# Antibody Fv mutants against a Treponema DUF1667 protein

A lysine on a helix of the DUF1667 domain-containing protein from Treponema lies where loops from both chains of the starting antibody Fv converge. All structures are computed, and each effect described reflects a model's rating of the interface, not a measurement.

Target: METKSLICTACPRGCRLSVKIENENISVSGNKCPKGLSYGKTEAVCPMRILTSTIASSVEGFPRLPVKTSVEVPLKNFSEYMHLIRKLKADSSKMPGDIIVKNFAESGADLIAAGGSL

Starting design: VH: QVQLQQSGPRLVRPSQTLSLTCAISGDSTSSKVTFVSWIRQSPSRGLEWLGRTSSDKTWQNDYAVSVKSRITVNPDTSRNQFTLQLNSVTPEDTALYYCARDGDYNNPTHDEFGYWGQGTLVTVSS VL: QSALTQPASVSGSPGQSITISCTGTSSDVGDLDLVSWYQQHPDKAPKVLLYEVSKRPSGVSSRFSGSKSGNTASLTISGLQAEDQADYHCSSETPSSTIVFGGGTKLTVL

Co-folded model of the target and the binder:
């Protein structure tokens, strides 16, 4: 069971919603009108994930550097994030956790090295 | 306010290298990555993007396929300048050349050319 | 041949709305929201009107709006004014991180 808390923007009331996800069932509570129910179900289908990928690397013997976001980011944006990642190159050795790009794509997450290239 | 000032020769002979410089002033966000593109315009080709570089080596330079074998675009961060070099020019390289800076300093999810230089008309002829 | 197709010219009368199209491929236009629009008056550098299909920079009139459907982006100018007479260019970013421009559209205000 997964529970999410969010603010409904479907009406001026701004209700605080609790959305429960059990397998394929989505239930919304805290809404004061039918629009809040619909809004809560829609937001629950905006999954958040850690993005993992590789970037080009100029370090000899390591043509690709594994990278990941420091926290979860919206899955719906992955195409745009991957587009940006193709523009990146590691020009020096990296340690796991080294920041490659701070506040990547204004997502609130950093893009960090997921493995080393020494 | 941000201003882009271009400099460089206005006449270049065929087979030589065209070199242009773009100096940026008025930028109050020195900690942000600066992206600069070179774009040229001619009656026969319209606007044509040539390439992009940045002040941060983490971001790759990218070049238009049509000029990739002949072009270099680089920052000179010690002088707050960006340069274009186009080798082995022909009369077909005659155009009005612009430098342009991305309006989004830290998020290149889009190329919005928010700031443009004044343009340099370069003629390639004997 | 421009990678993005725009009509060569469009015209309208003051107060009307007009729309300029910009058509490319799924990879150049359809898959990502990276279309921008520029206005260019004679002997002037282009000026950005819209980016990311429909976003308007500070200082650009709300008369300019943008949309995209499939592989075609559209610039709509409402309440057409004499000073809107200019060339209009679209651009987009390709999957290989290059930029392509449309051929440009001359707008005449009658």
């Amino acid at each position: 069971m997964e529970t999410k808390s969010l603010i409904c923007t479907a009406c001026p009331r701004g209700c605080r919603l609790s959305v429960k996800i059990e397998n394929e069932n989505i239930s919304v509570s805290g809404n004061k009108c039918p629009k809040g129910l619909s809004y809560g179900k829609t937001e629950a289908v905006c999954p958040m994930r850690i993005l993992t990928s590789t970037i080009a690397s100029s370090v000899e013997g390591f043509p690709r550097l594994p990278v990941k976001t420091s926290v979860e980011v919206p899955l719906k944006n992955f195409s745009e994030y991957m587009h940006l990642i193709r523009k990146l190159k590691a020009d020096s050795s990296k340690m796991p956790g080294d920041i490659i790009v701070k506040n990547f794509a204004e997502s609130g997450a950093d893009l960090i090295a997921a493995g080393g290239s020494l | 306010q941000v201003q882009l000032q271009q400099s460089g020769p206005r006449l270049v002979r065929p087979s030589q290298t065209l070199s242009l410089t773009c100096a940026i002033s008025g930028d109050s966000t020195s900690s942000k990555v600066t992206f600069v593109s070179w774009i040229r315009q001619s009656p026969s080709r319209g606007l044509e993007w040539l390439g992009r570089t940045s002040s941060d080596k983490t971001w790759q330079n990218d070049y238009a396929v049509s000029v990739k074998s002949r072009i270099t675009v680089n920052p000179d961060t010690s002088r707050n300048q960006f340069t274009l070099q186009l080798n082995s020019v022909t009369p077909e390289d005659t155009a009005l050349y612009y430098c342009a800076r991305d309006g989004d300093y830290n998020n290149p999810t889009h190329d919005e050319f928010g700031y443009w230089g004044q343009g340099t008309l370069v003629t390639v002829s004997s | 041949q421009s990678a993005l197709t725009q009509p060569a010219s469009v015209s309208g009368s003051p107060g009307q709305s007009i729309t300029i199209s910009c058509t490319g491929t799924s990879s150049d236009v359809g898959d990502l929201d990276l279309v921008s629009w520029y206005q260019q008056h004679p002997d002037k550098a282009p000026k950005v009107l819209l980016y990311e299909v429909s976003k308007r920079p500070s200082g650009v009139s709300s008369r300019f709006s943008g949309s995209k459907s499939g592989n075609t982006a559209s610039l709509t100018i409402s309440g057409l004014q004499a000073e809107d007479q200019a060339d209009y260019h679209c651009s987009s970013e390709t999957p290989s991180s290059t930029i392509v421009f449309g051929g440009g559209t001359k707008l005449t205000v009658l």

Heavy- and light-chain residues are marked HC and LC and numbered sequentially along each chain; unmarked residues belong to the target. Each mutant is made from, and compared with, the best design so far, called the parent.

(1) HC p.Thr58Glu alters a CDR-H2 residue whose backbone hydrogen-bonds to that of Lys89. The mutant scores far below the parent and has no reliable pose. The added charge may be repelled by nearby Asp91, or threonine may better support the local backbone shape.

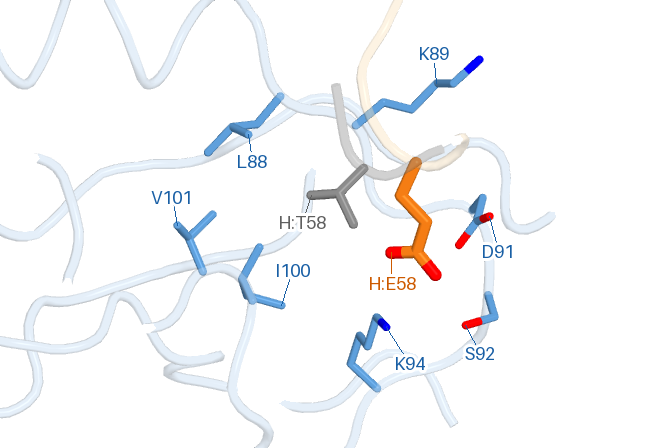
HC p.Thr58Glu is overlaid on the parent's pose, with the old side chain gray, the new one orange, and target residues including Lys89 and Asp91 blue. In every panel, a dashed line is a polar contact in that particular model; only those that persist from model to model count as bonds in the text.

(2) LC p.Glu93Tyr replaces a CDR-L3 glutamate that forms a salt bridge with Lys87 and both hydrogen-bonds to and rests against His83. The predicted effect is strongly negative. No dependable complex emerges, plausibly because neutral tyrosine cannot balance the lysine's charge.

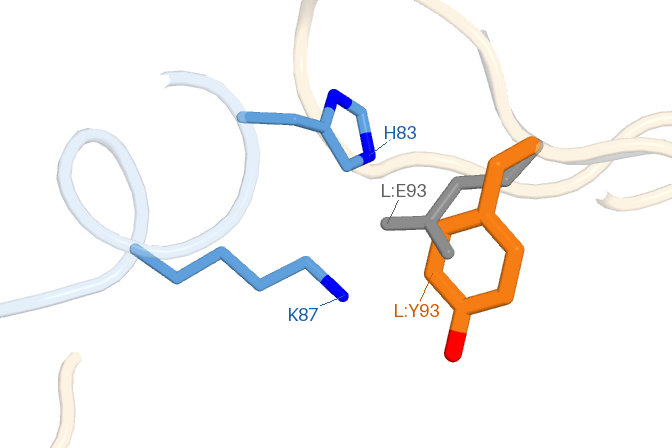
LC p.Glu93Tyr is overlaid beside His83 and Lys87.

(3) HC p.Lys57Val changes a CDR-H2 lysine that only grazes Lys89 and Asp91. By the model, the mutant is less likely to bind, and its placement is uncertain. Such faint contacts explain little, although attraction to Asp91 may be lost.

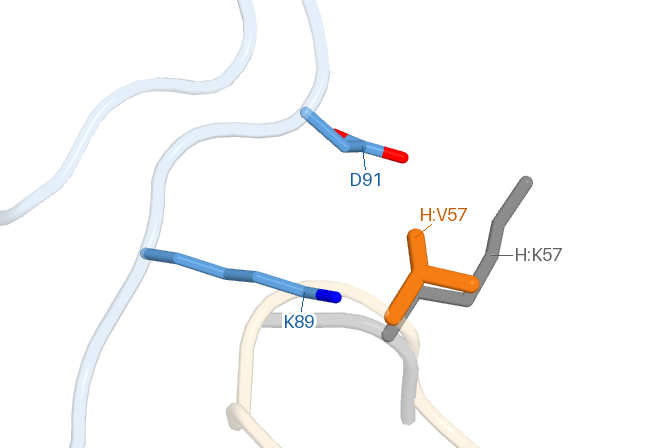
HC p.Lys57Val is shown with Lys89 and Asp91.

(4) LC p.Glu93Met puts a flexible, uncharged side chain in place of the partner of His83 and Lys87. It is predicted to weaken binding greatly. The model cannot place the Fv with confidence, suggesting that similar length is no substitute for the carboxylate.

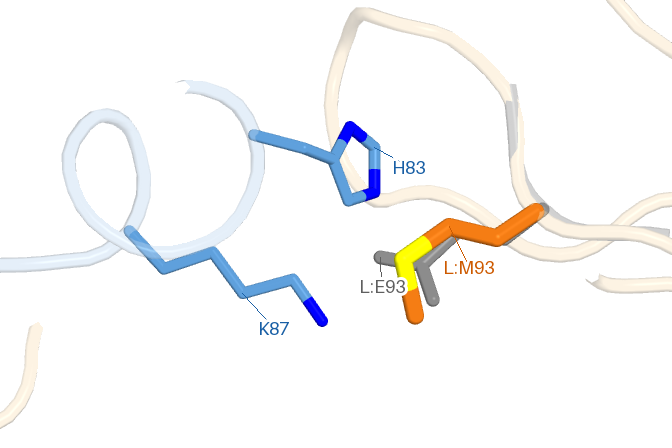
LC p.Glu93Met is superimposed near His83 and Lys87.

(5) HC p.Thr58Phe introduces an aromatic ring where the backbone pairs with Lys89. This mutant scores far below the parent, with no trustworthy pose. Beta-branched threonine favors an extended backbone and may hold the pairing better than either phenylalanine or glutamate.

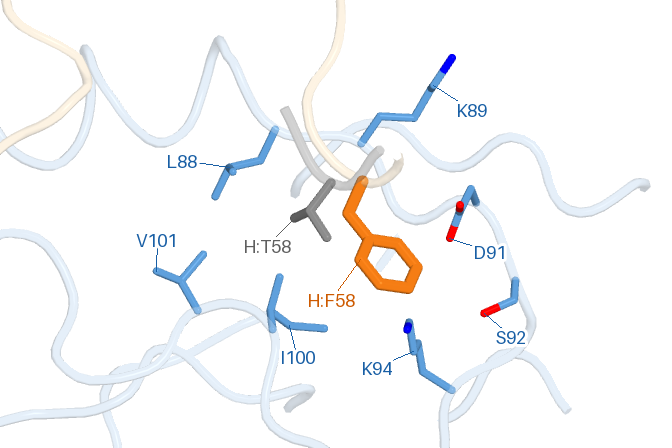
HC p.Thr58Phe is overlaid near Lys89, Asp91 and Ile100.

(6) LC p.Glu93Arg reverses the charge facing His83 and Lys87. Binding is much less likely, by the model, and the complex is poorly defined. Arginine probably repels Lys87, which already lies near HC Arg52, though the loss of the carboxylate common to all three replacements could suffice.

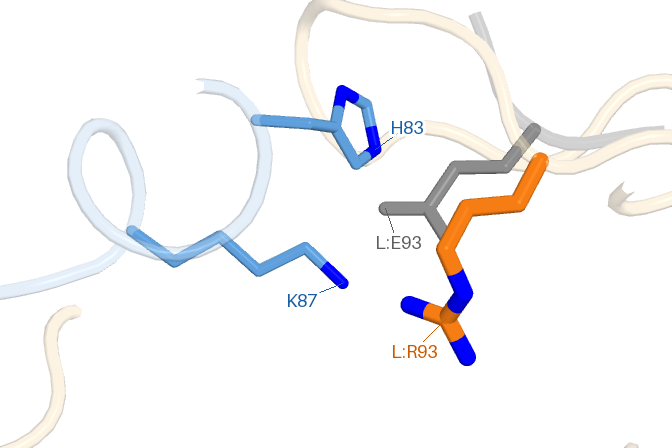
His83 and Lys87 accompany the overlay of LC p.Glu93Arg.

(7) HC p.Trp59Ile removes a CDR-H2 ring system that lies against Lys87, Leu88 and Val101. The predicted effect is negative and large. No convincing pose remains; isoleucine is hydrophobic but may be too small to cover this patch.

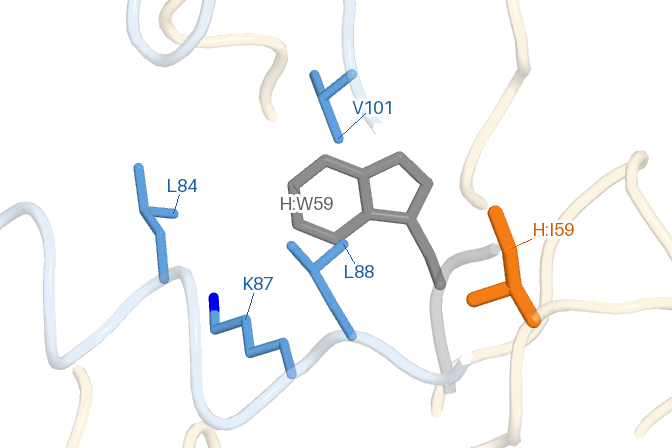
HC p.Trp59Ile is superimposed beside Leu84, Lys87, Leu88 and Val101.

(8) HC p.Trp59Tyr substitutes a smaller aromatic residue for the tryptophan touching Lys87, Leu88 and Val101. The mutant scores above the parent and replaces it. In a shifted pose, the tyrosine contacts Leu84, Lys87 and Leu88, while HC Phe35 reaches Leu84 and Lys87 and HC Lys32 meets Glu106. These gains may outweigh the losses at HC Gln60, which gives up packing against Leu88 and hydrogen bonds to the backbones of Arg86 and Leu88.

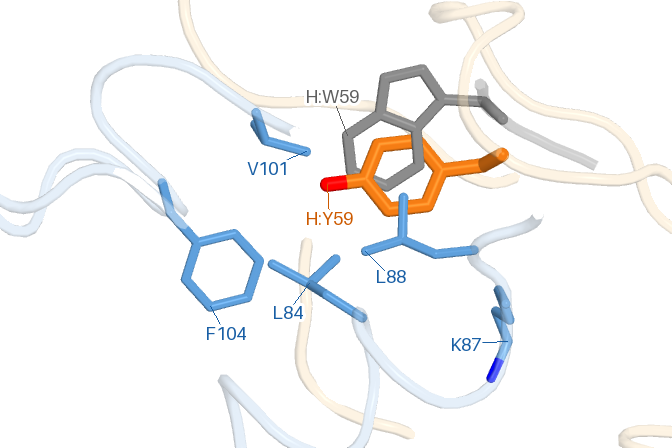
HC p.Trp59Tyr appears with Leu84, Lys87, Leu88 and Val101.

(9) HC p.Tyr59Phe/p.Asp102Ser is combined with LC p.Glu52Phe. In the parent, HC Tyr59 covers Leu84, Lys87 and Leu88, HC Asp102 in CDR-H3 hydrogen-bonds to His83, and LC Glu52 in CDR-L2 hydrogen-bonds to Ser79. The combination is predicted to weaken binding sharply and yields no reliable pose. Lost polar contacts may be responsible, but no mutation can be singled out.

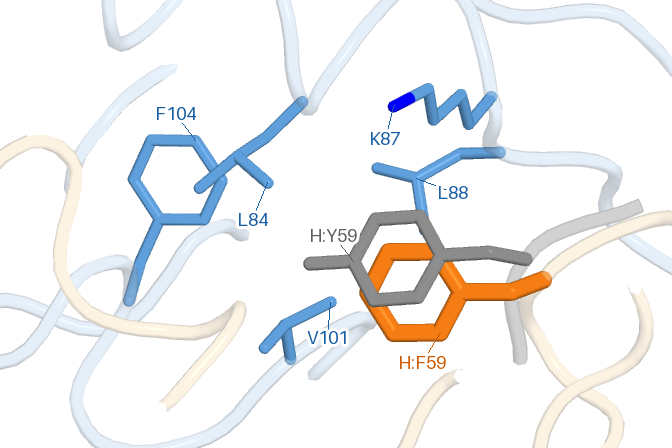
HC p.Tyr59Phe is shown among Leu84, Lys87, Leu88 and Val101.

(10) HC p.Lys32Met/p.Thr109Ile accompanies LC p.Leu34Ile. HC Lys32 in CDR-H1 touches Glu106, and LC Leu34 in CDR-L1 touches Arg86. HC Thr109 in CDR-H3 lies against Glu80 and Leu84, hydrogen-bonding to Glu80 and, through its backbone, to His83. The mutant scores below the parent. HC Met32 adds contact with Ala105 and a backbone hydrogen bond to Glu106, HC Ile109 keeps its packing but loses both hydrogen bonds, and LC Ile34 only skims His83 and Arg86. HC Asn107 and HC His110 now hydrogen-bond to Glu80, but the salt bridge from LC Glu93 to Lys87 disappears, perhaps costing more than is gained.

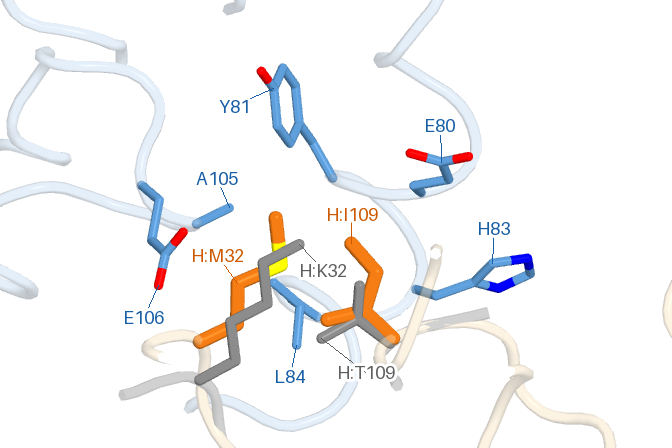
HC p.Lys32Met/p.Thr109Ile is drawn with Glu80, Leu84, Ala105 and Glu106.

(11) HC p.Tyr59Trp is joined by LC p.Asp31Tyr/p.Thr94Asn. HC Tyr59 contacts Leu84, Lys87 and Leu88, whereas the two LC residues, in CDR-L1 and CDR-L3, make no consistent target contact. The predicted effect is positive, and all three mutations carry forward. The pose shifts: HC Trp59 adds Val101 to the tyrosine's contacts, LC Tyr31 rests on His83 and hydrogen-bonds to His83 and Arg86, and LC Asn94 brushes His83. HC Gln60, HC Asn107 and LC Leu32 gain packing against Leu88, Ala105 and Ser79, respectively, while HC Lys32 and HC Phe35 lose theirs. The longer reach of LC Tyr31 plausibly helps, but its contribution is not isolated.

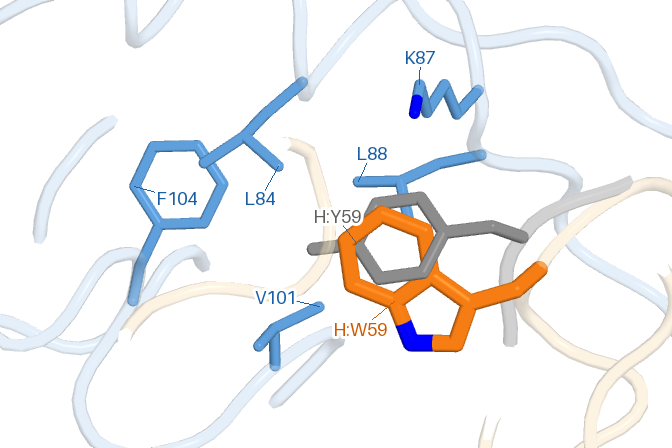
Leu84, Lys87, Leu88 and Val101 are drawn around HC p.Tyr59Trp.

(12) HC p.Lys57Asn/p.Thr58Met/p.Thr109Trp alters two loops. In this parent, HC Lys57 forms a salt bridge with Asp91, HC Thr58 pairs with the Lys89 backbone, and HC Thr109 touches Leu84 and makes a backbone hydrogen bond to Lys87. The model rates the mutant less likely to bind. HC Met58 preserves the pairing, and HC Trp109 spreads over Glu80, Tyr81, Leu84 and Ala105, but HC Asn57 hardly reaches Lys89 or Asp91. The wider packing may not repay the lost salt bridge and Lys87 hydrogen bond.

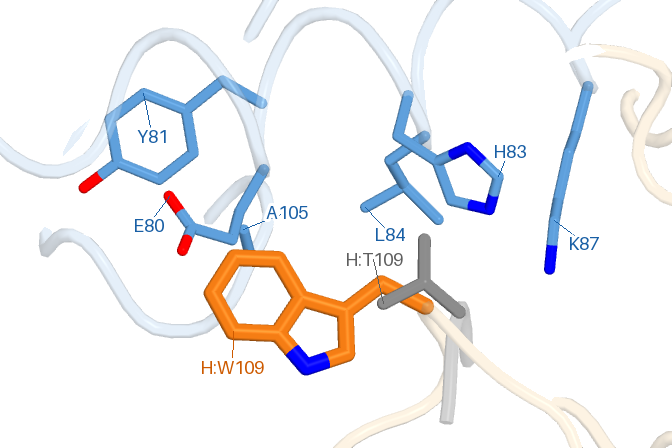
HC p.Thr109Trp appears with Glu80, Tyr81, Leu84 and Ala105.

(13) HC p.Thr58Trp places the largest side chain at the backbone pairing with Lys89. It scores far below the parent, leaving the pose unresolved. As with phenylalanine, added bulk or lost beta-branching may disturb the loop.

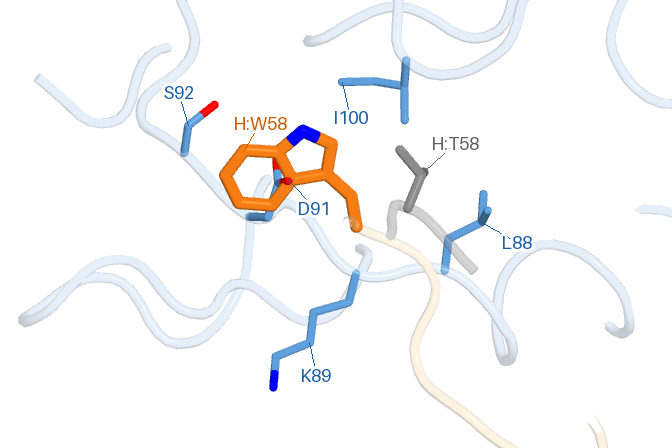
HC p.Thr58Trp is overlaid near Lys89, Asp91 and Ile100.

(14) HC p.Trp59Pro/p.Asn107Asp is combined with LC p.Leu34Met. HC Trp59 covers Leu84, Lys87, Leu88 and Val101, HC Asn107 in CDR-H3 touches Ala105, and LC Leu34 touches His83. Binding is predicted to weaken greatly, and no credible pose is found. Proline removes the aromatic surface and may distort CDR-H2, although the other mutations could also contribute.

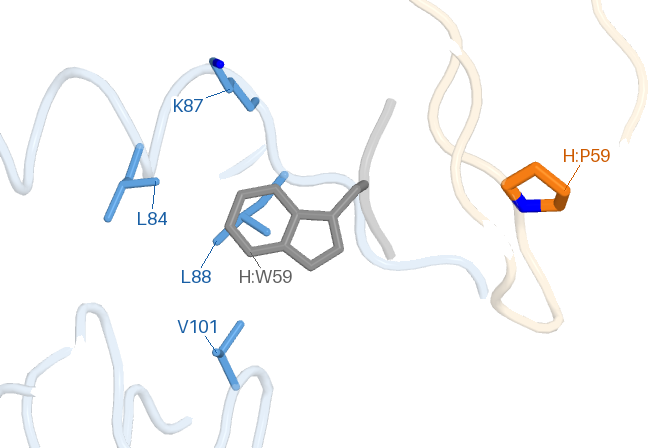
HC p.Trp59Pro is superimposed beside Leu84, Lys87, Leu88 and Val101.

(15) LC p.Pro95Val changes a CDR-L3 residue in marginal contact with His83 and Arg86. The mutation is predicted to strengthen binding and is kept. Valine touches the same residues just as lightly, while HC Lys57 gains packing against Asp91. Local contacts do not explain the result; removing proline may let the loop adjust.

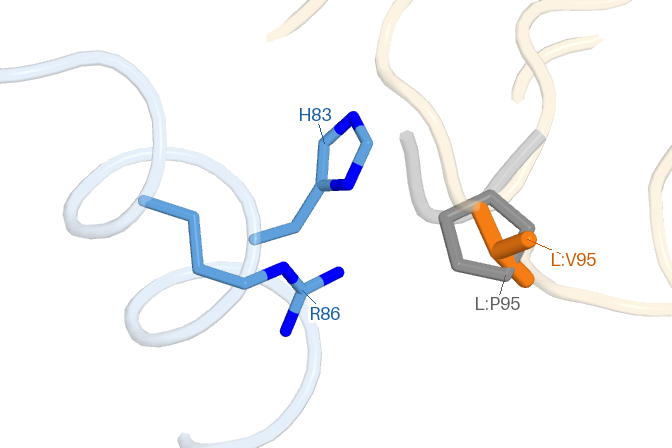
LC p.Pro95Val is shown with His83 and Arg86.

Mutant 15 is the best design overall and scores far above the start, with a confidently predicted interface. It carries LC p.Asp31Tyr/p.Thr94Asn/p.Pro95Val, and its heavy chain has returned to the starting sequence.

Final design: VH: QVQLQQSGPRLVRPSQTLSLTCAISGDSTSSKVTFVSWIRQSPSRGLEWLGRTSSDKTWQNDYAVSVKSRITVNPDTSRNQFTLQLNSVTPEDTALYYCARDGDYNNPTHDEFGYWGQGTLVTVSS VL: QSALTQPASVSGSPGQSITISCTGTSSDVGYLDLVSWYQQHPDKAPKVLLYEVSKRPSGVSSRFSGSKSGNTASLTISGLQAEDQADYHCSSENVSSTIVFGGGTKLTVL

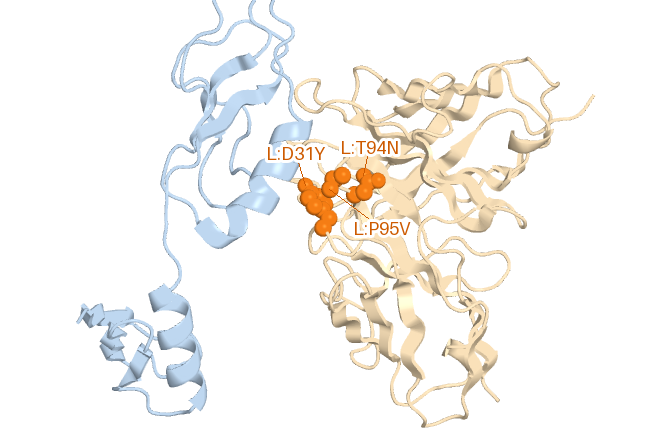
The final complex shows the target in pale blue, the binder in pale orange, and side chains that differ from the start as orange spheres.

The predictions favor a binder that surrounds the helix bearing His83 and Lys87 and pairs HC Thr58 and HC Gln60 with the backbones of Lys89 and Lys87. They prefer glutamate at LC 93, threonine at HC 58, and tyrosine or tryptophan at HC 59 over Leu84 and Leu88. Lysine is favored at HC 57, near Asp91, and valine over proline at LC 95. Support for tyrosine at LC 31, asparagine at LC 94 and a small polar residue at HC 109 comes only from combined mutations. The predictions disfavor neutral or positive replacements at LC 93, acidic or aromatic residues at HC 58, and loss of the aromatic ring at HC 59.